# A nanobody against a Flavobacteriales nucleotidyl transferase domain

The target is a polymerase nucleotidyl transferase domain-containing protein from a Flavobacteriales bacterium, possibly represented here by a single domain.

Target sequence: MGSLADILAALRRERARLFDQYGLKSMAVFGSATRDDFRPESDVDIMVEFEPGADFDYFDLLLDLQKIVQREVDLVMRTAVKPHYMEFIQKDLKYV

The binder is a nanobody of 112 residues, numbered sequentially along its chain and not by an antibody convention.

Starting design: EVQLVESGGGLVQAGGSLRLSCVASGIILKGDILAWYRQPPGNERDWVATIVEDKTAYADSVKGRFTVSRDNAKNTLYLQMNSLEPEDTATYYCWDQNRKIWGQGTLVTVSS

The predicted pose of the binder on its target:
Amino acid sequence: MGSLADILAALRRERARLFDQYGLKSMAVFGSATRDDFRPESDVDIMVEFEPGADFDYFDLLLDLQKIVQREVDLVMRTAVKPHYMEFIQKDLKYV
Amino acid sequence: EVQLVESGGGLVQAGGSLRLSCVASGIILKGDILAWYRQPPGNERDWVATIVEDKTAYADSVKGRFTVSRDNAKNTLYLQMNSLEPEDTATYYCWDQNRKIWGQGTLVTVSS
């Protein structure tokens, strides 16, 4: 699983389950996976947003995602991202 | 001085078992996201398994054969490797994901 397309395909195959199980509003790949400098061994940066009232265990989602993409995931909550940083990365988000 | 030190590697025949240990000093592993990686000769470092709290995840290539665990009282991460195959030959590294610290590695050689 070495390319952005492969990562997105794997996540999209699990999308319905992930959104239902964890109460997701959105999920996107960002960071080095979306740029020319992505390497097969690089971490996958994933940003998620939850529906109001979602009750989930952060580590359950993290490990579920790592199993899907078969590598380390850097899981970021959209609500924890400062607005200035969001403006910087928003056009590079690849939604699942 | 902060260190992660792996041990337990060696030469083993296919079908055999080994248990790797990773002892931390200068830090406390409890609560951290911990992982094993391996680097086969001439290849890149591949993810093997992750543990955080009582939760685990495994690379497909090792699922059902390897078990990651930890002993917080001993500040030690373990990898139990069963049904070893020649393609499991690699240097095995422990990794603390929170602190971004690698161990020095321990070599596992599986002969056919």
């Amino acid at each position: 699983m070495g390319s952005l397309a492969d990562i997105l395909a794997a996540l999209r195959r699990e999308r319905a389950r992930l959104f239902d199980q964890y109460g997701l509003k959105s999920m996107a790949v960002f960071g080095s996976a979306t740029r020319d400098d992505f390497r097969p061994e690089s971490d996958v940066d994933i940003m998620v947003e939850f529906e109001p009232g979602a009750d989930f265990d952060y580590f359950d989602l993290l490990l579920d995602l790592q199993k899907i993409v078969q590598r380390e995931v850097d899981l970021v909550m959209r609500t924890a991202v400062k607005p200035h940083y969001m403006e910087f990365i928003q056009k590079d988000l690849k939604y699942v | 001085e902060v260190q992660l030190v792996e041990s337990g590697g060696g030469l083993v025949q296919a079908g055999g078992s080994l248990r790797l240990s990773c002892v931390a000093s200068g830090i406390i592993l409890k609560g951290d996201i911990l992982a094993w990686y391996r680097q086969p000769p001439g290849n890149e470092r591949d993810w093997v398994a992750t543990i955080v709290e009582d939760k685990t995840a495994y690379a497909d290539s090792v699922k059902g054969r390897f078990t990651v665990s930890r002993d917080n009282a001993k500040n030690t991460l373990y990898l139990q490797m069963n049904s070893l195959e020649p393609e499991d030959t690699a240097t095995y590294y422990c990794w603390d994901q929170n602190r971004k610290i690698w161990g020095q590695g321990t070599l596992v050689t599986v002969s056919s």

The site on the target spans a helical face (F59, D60, L62, L63, Q66 and K67), the loop that follows (Q70, R71 and E72) and a stretch of strand (V73 and D74). Other loops contribute E41, D43 and D57.

All structures and binding changes described here come from computer prediction, not measurement. Each trial makes one substitution in the best design so far, called the template.

## CDR1, CDR2 and the target helix

Trial 1 makes I33P in CDR1, where the isoleucine rests against the target's F59. Relative to the template, I33P is predicted to make the nanobody a far poorer binder. The variant cannot be placed reliably on the target. Proline shortens the hydrophobic reach, removes a backbone hydrogen-bond donor and restricts the chain, any of which could disturb the approach to F59.

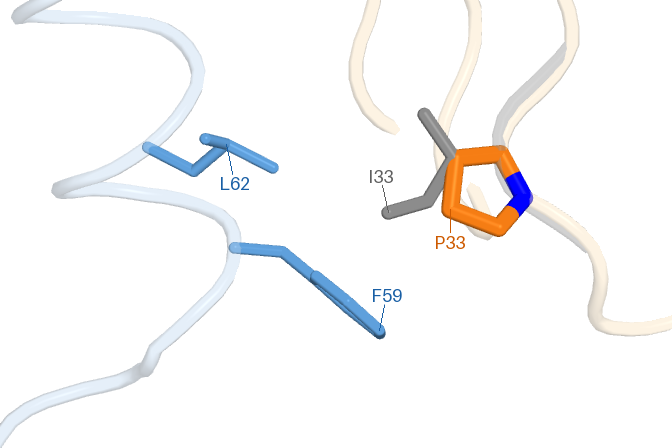
I33P overlaid on the template's pose near F59 and L62, with the old side chain gray, the new one orange and target residues blue. Dashes in these pictures mark polar contacts in a single prediction; the text counts only contacts that most of the models share.

Trial 2 makes A57V in CDR2, where the alanine touches the target's L63. Set against the template, the variant shows superior predicted binding. Valine keeps L63 and also reaches K67, although the binder's W47 loses its contact with Q66. The added methyl groups probably fill spare room against the leucine and the hydrocarbon stem of the lysine. A57V joins the template.

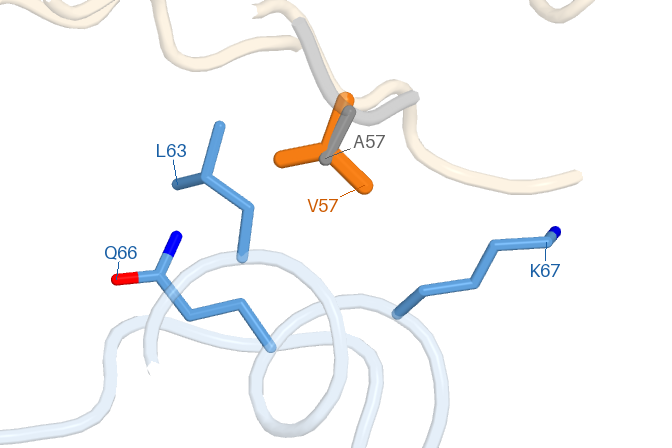
A57V with the target's L63, Q66 and K67.

Trial 3 makes G31D at a CDR1 position with no consistent target contact. Relative to the template, predicted binding deteriorates sharply, and no dependable binding pose emerges. Contacts do not explain this. Glycine may permit a loop shape that aspartate resists, or the extra negative charge may be unwelcome at an acid-rich site.

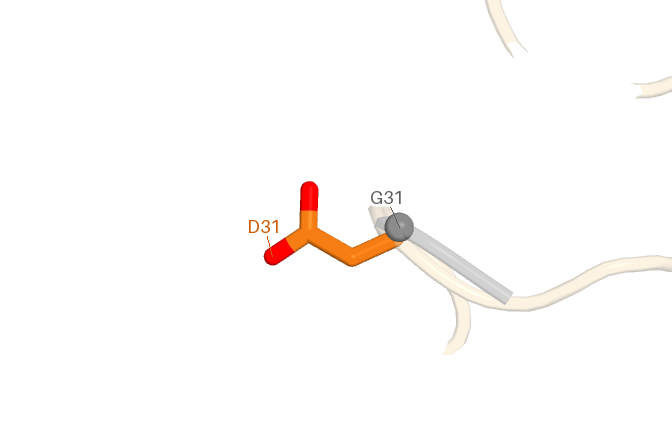
G31D overlaid on the template's pose, with no target residue near enough to draw.

Trial 4 makes E53W in CDR2. The glutamate leans on the target's F59 and lies close to the like charge of D57. Built from the template, the variant is computed to be much the weaker binder, with no clear placement on the target. Removing a repulsion and offering an aromatic partner to F59 looks attractive, but the loop may need a polar residue here.

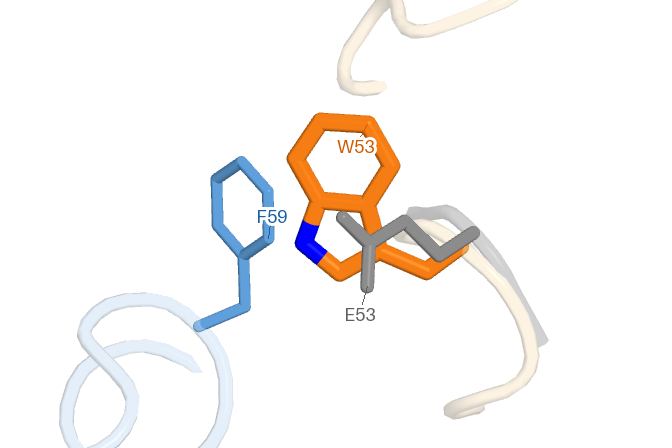
E53W overlaid on the template's pose beside the target's F59.

Trial 5 makes T50S in CDR2, where the threonine packs against the target's L63 and hydrogen-bonds to Q66. Introduced into the template, T50S is a major setback for predicted binding, and the arrangement of the complex becomes uncertain. Serine retains the hydroxyl but lacks the methyl group. That methyl plausibly both covers L63 and holds the hydroxyl in position for Q66.

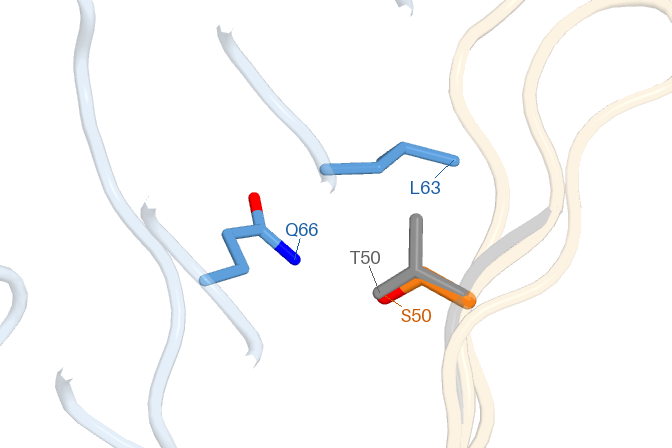
T50S overlaid on the template's pose with the target's L63 and Q66.

Trial 6 makes V52A in CDR2, where the valine contacts both F59 and L63 of the target. The computed effect is unfavorable for binding. Alanine still touches F59 but no longer reaches L63. These target residues lie one helical turn apart and form a continuous hydrophobic patch, which the smaller side chain probably leaves partly uncovered.

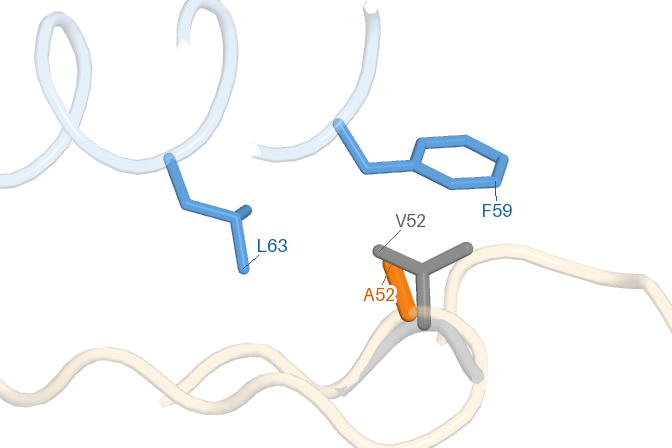
V52A with the target's F59 and L63.

## Charged residues at the rim

Trial 7 makes K100R in CDR3. The lysine forms a salt bridge with the target's E72 in the starting design, but only grazes it in the template. Relative to the template, K100R is expected to make a much poorer binder, and its pose is unresolved. So slight a contact does not account for the loss. The charge is conserved, so the size or hydrogen-bonding geometry of arginine may be at fault.

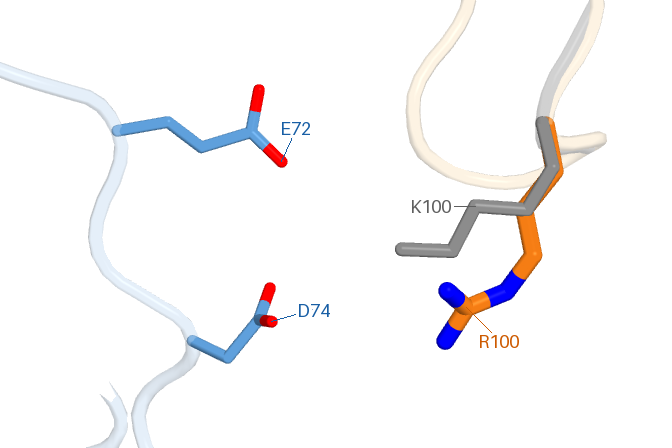
K100R overlaid on the template's pose near the target's E72 and D74.

Trial 8 makes E53L, again replacing the glutamate that lies against the target's F59 and near D57. Compared with the template, the variant has far inferior predicted binding and finds no convincing pose. Leucine is much smaller than tryptophan, so bulk alone is an unlikely explanation for both results. Each replaces an acid with a hydrophobic group, suggesting that glutamate supports the loop's shape or solvation in a way its target contacts do not reveal.

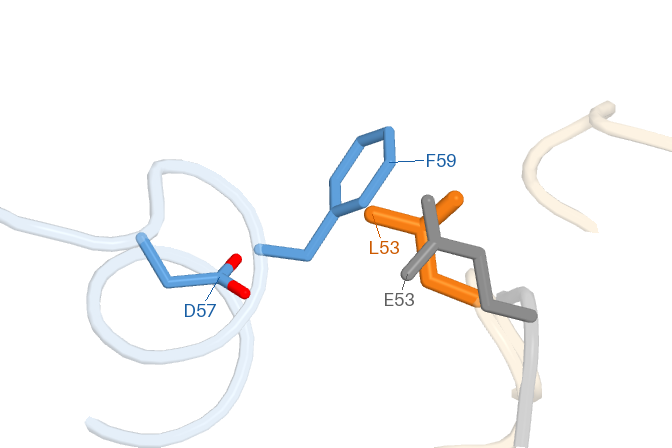
E53L overlaid on the template's pose with the target's D57 and F59.

## The end of CDR2 and the end of the helix

Trial 9 makes Y58F in CDR2, where the tyrosine has only glancing contact with the target's Q70. Relative to the template, predicted binding persists essentially unchanged. Phenylalanine brushes Q70 in the same way, so the hydroxyl appears to contribute little. The template keeps its tyrosine.

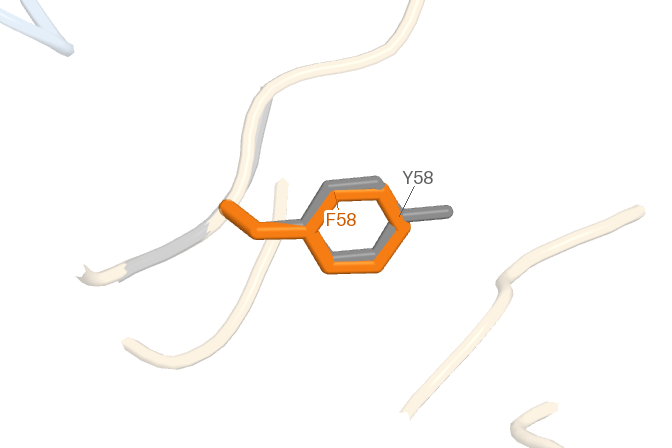
Y58F, with no target residue close enough to be shown.

Trial 10 makes Y58G, removing the whole side chain from the same residue at the fringe of the target's Q70. In the prediction, this variant is neither appreciably stronger nor weaker than the template. Glycine makes a backbone hydrogen bond to the target's K67, and the binder's K63 no longer sits near that like charge. Either these gains are small or the added flexibility offsets them. The ring seems dispensable for recognition, but Y58G is not carried forward.

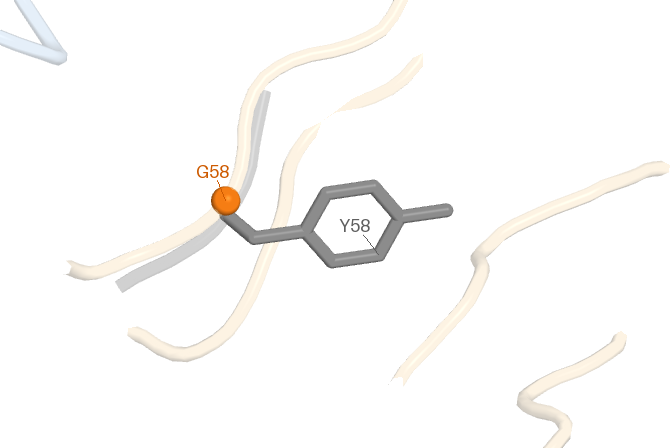
Y58G, with no target residue within drawing distance.

Trial 11 makes V57R, replacing the valine that lies against the target's L63 and K67. Introduced into the template, V57R is a severe setback for modelled binding, and no trustworthy complex results. Arginine is probably too long for a space that suits valine, and it would also bring positive charge close to K67.

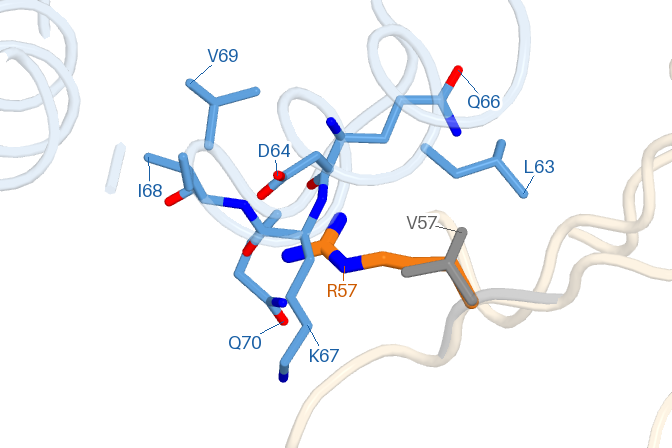
V57R overlaid on the template's pose among target residues including L63, D64, Q66 and K67.

## CDR3 and the target strand

Trial 12 makes Q97K in CDR3. The glutamine rests on the target's E72 and hydrogen-bonds to the backbone of V73. The predicted effect is favorable for binding. Lysine gives up those contacts and forms salt bridges with the target's D43 and D74, while the binder's Y37 and W47 gain packing against E72. The two aspartates are distant in sequence but neighbors in the fold, and a flexible side chain with a positive tip probably complements them better than a neutral amide. Q97K joins A57V in the template.

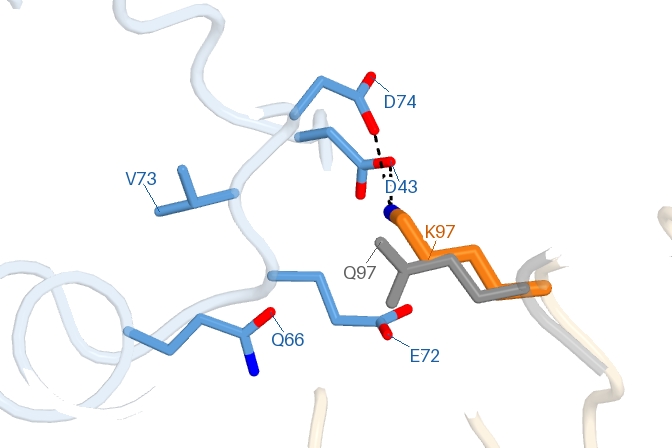
Q97K with the target's D43, Q66, E72, V73 and D74.

## Along the helical face

Trial 13 makes A59G in CDR2, where the alanine scarcely meets the target's Q70. Relative to the template, A59G is predicted to give a roughly equivalent binder. Glycine keeps the same marginal contact, suggesting that the methyl group does little at the interface. The template retains alanine.

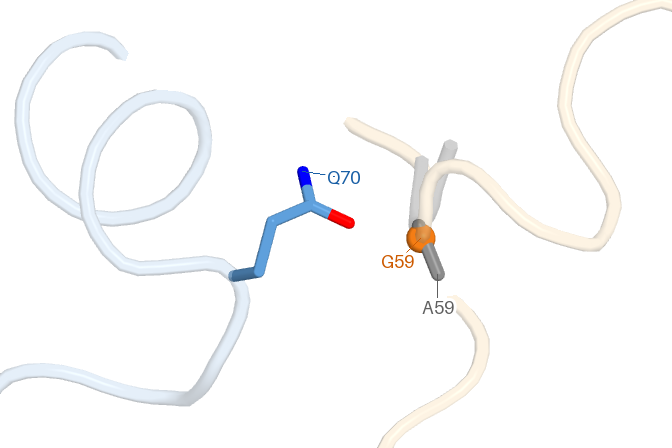
A59G beside the target's Q70.

Trial 14 makes I33L, returning to the CDR1 residue that sits on the target's F59. Set against the template, the variant is practically indistinguishable in computed binding. Leucine keeps F59 and extends to L62, but the extra contact brings no clear benefit, and isoleucine stays. Taken with the proline result, this suggests that the position needs a sizeable hydrophobic side chain on an ordinary backbone, with some latitude in branching.

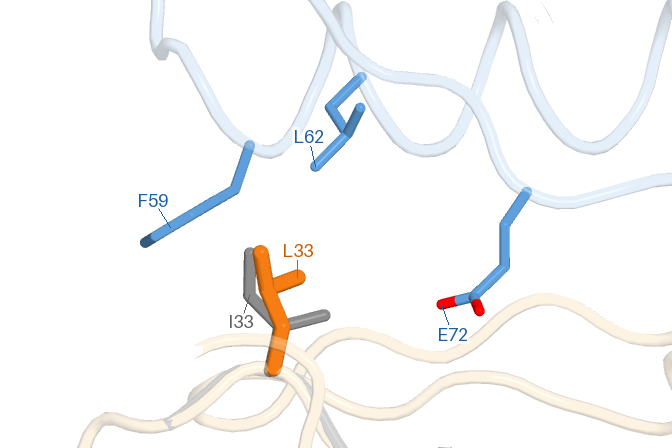
I33L with the target's F59, L62 and E72.

Trial 15 makes V57W at the binder's contact with L63 and K67 of the target. Relative to the template, predicted binding deteriorates greatly, leaving no well-defined pose. Unlike arginine, tryptophan is uncharged, so limited room is the likelier common cause. Its rigid rings would have difficulty fitting against the helix.

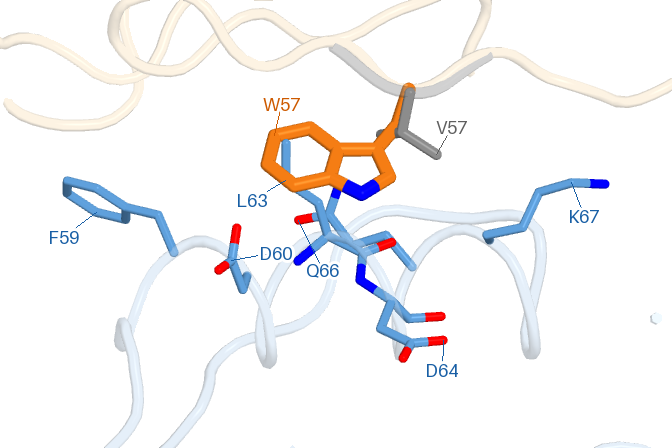
V57W overlaid on the template's pose among target residues including F59, L63, Q66 and K67.

## The acidic pair and the helix edge

Trial 16 makes K97Y, replacing the lysine that pairs with the target's D43 and D74. Toward the target, the variant is expected to be by far the weaker binder, and its position cannot be established. Tyrosine cannot form salt bridges and would set a bulky ring beside the carboxylates. Since neutral glutamine supports a pose here, shape probably matters as well as the lost charge.

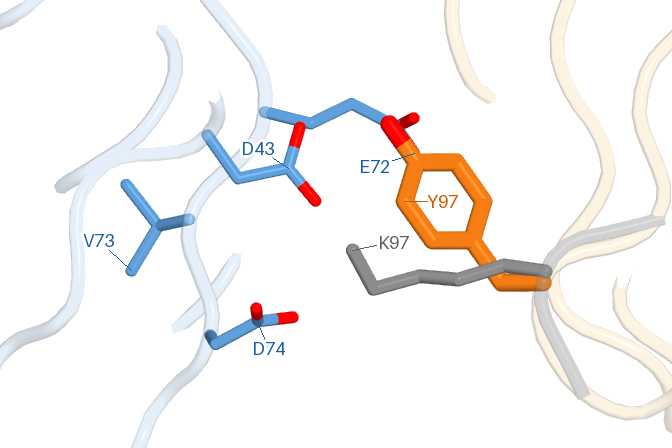
K97Y overlaid on the template's pose with the target's D43, E72, V73 and D74.

Trial 17 makes V57L, once more changing the valine that touches the target's L63 and K67. Introduced into the template, V57L is a large setback for predicted binding. Leucine contacts L63, Q66 and K67, and elsewhere the binder's E44 gains the target's P40 while its K55 gains L63. However, the binder's T50 loses both its packing on L63 and its hydrogen bond to Q66, and V52 also loses L63.

The longer side chain appears to wedge its neighbors away from the helix, costing the very contacts that trials 5 and 6 suggest are important. A residue can gain contacts of its own while the interface as a whole suffers.

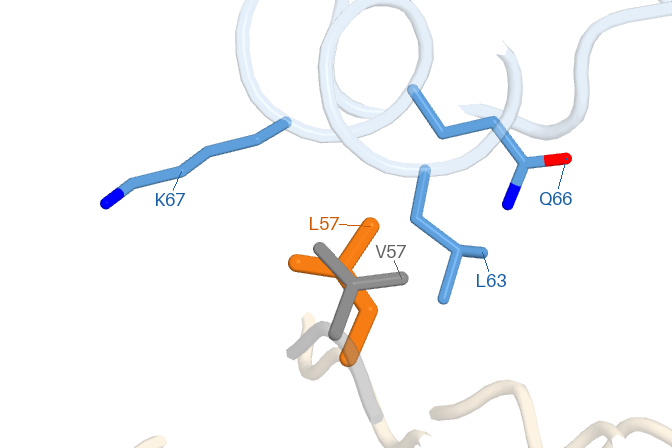
V57L with the target's L63, Q66 and K67.

## The interface as a whole

The best design carries A57V and Q97K. Its modelled interface is confident, and its predicted binding is far better than that of the starting design.

Final design: EVQLVESGGGLVQAGGSLRLSCVASGIILKGDILAWYRQPPGNERDWVATIVEDKTVYADSVKGRFTVSRDNAKNTLYLQMNSLEPEDTATYYCWDKNRKIWGQGTLVTVSS

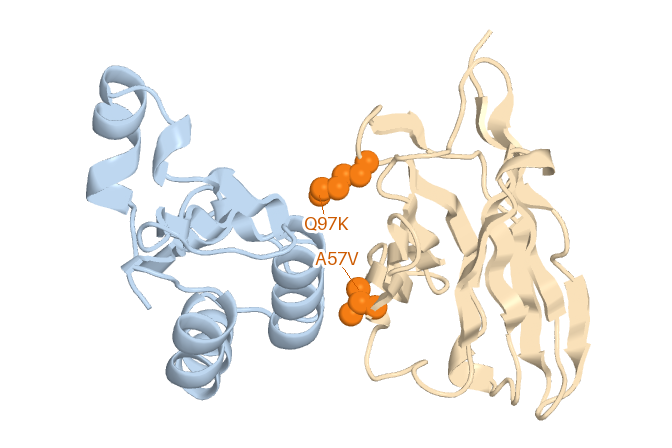
The whole final complex, with the target pale blue, the binder pale orange and the side chains that differ from the start as orange spheres.

The predictions favor a closely fitted cover for the target's F59 and L63. On the binder, this means isoleucine or leucine at 33, threonine at 50 with its hydrogen bond to Q66, and valine at both 52 and 57. Size is especially critical at 57, where alanine seems to leave room unused and leucine, arginine and tryptophan all appear too large.

Beside this patch, the predictions favor lysine at binder position 97 to meet the target's D43 and D74. Other contacts persist in the models without being tested by substitution. The binder's K55 pairs with D57 and D60 of the target, its Y37 and W95 hydrogen-bond to E72, its W47 lies along Q70 to E72, and its own D60 engages Q70 and, in the final design, K67.

Binder positions 58 and 59 tolerate the changes tried, whereas G31, E53 and K100 are best retained even though their contacts look absent, imperfect or slight. The predictions argue against proline at 33, smaller side chains at 50 or 52, hydrophobic replacements at 53, anything larger than valine at 57 and tyrosine at 97.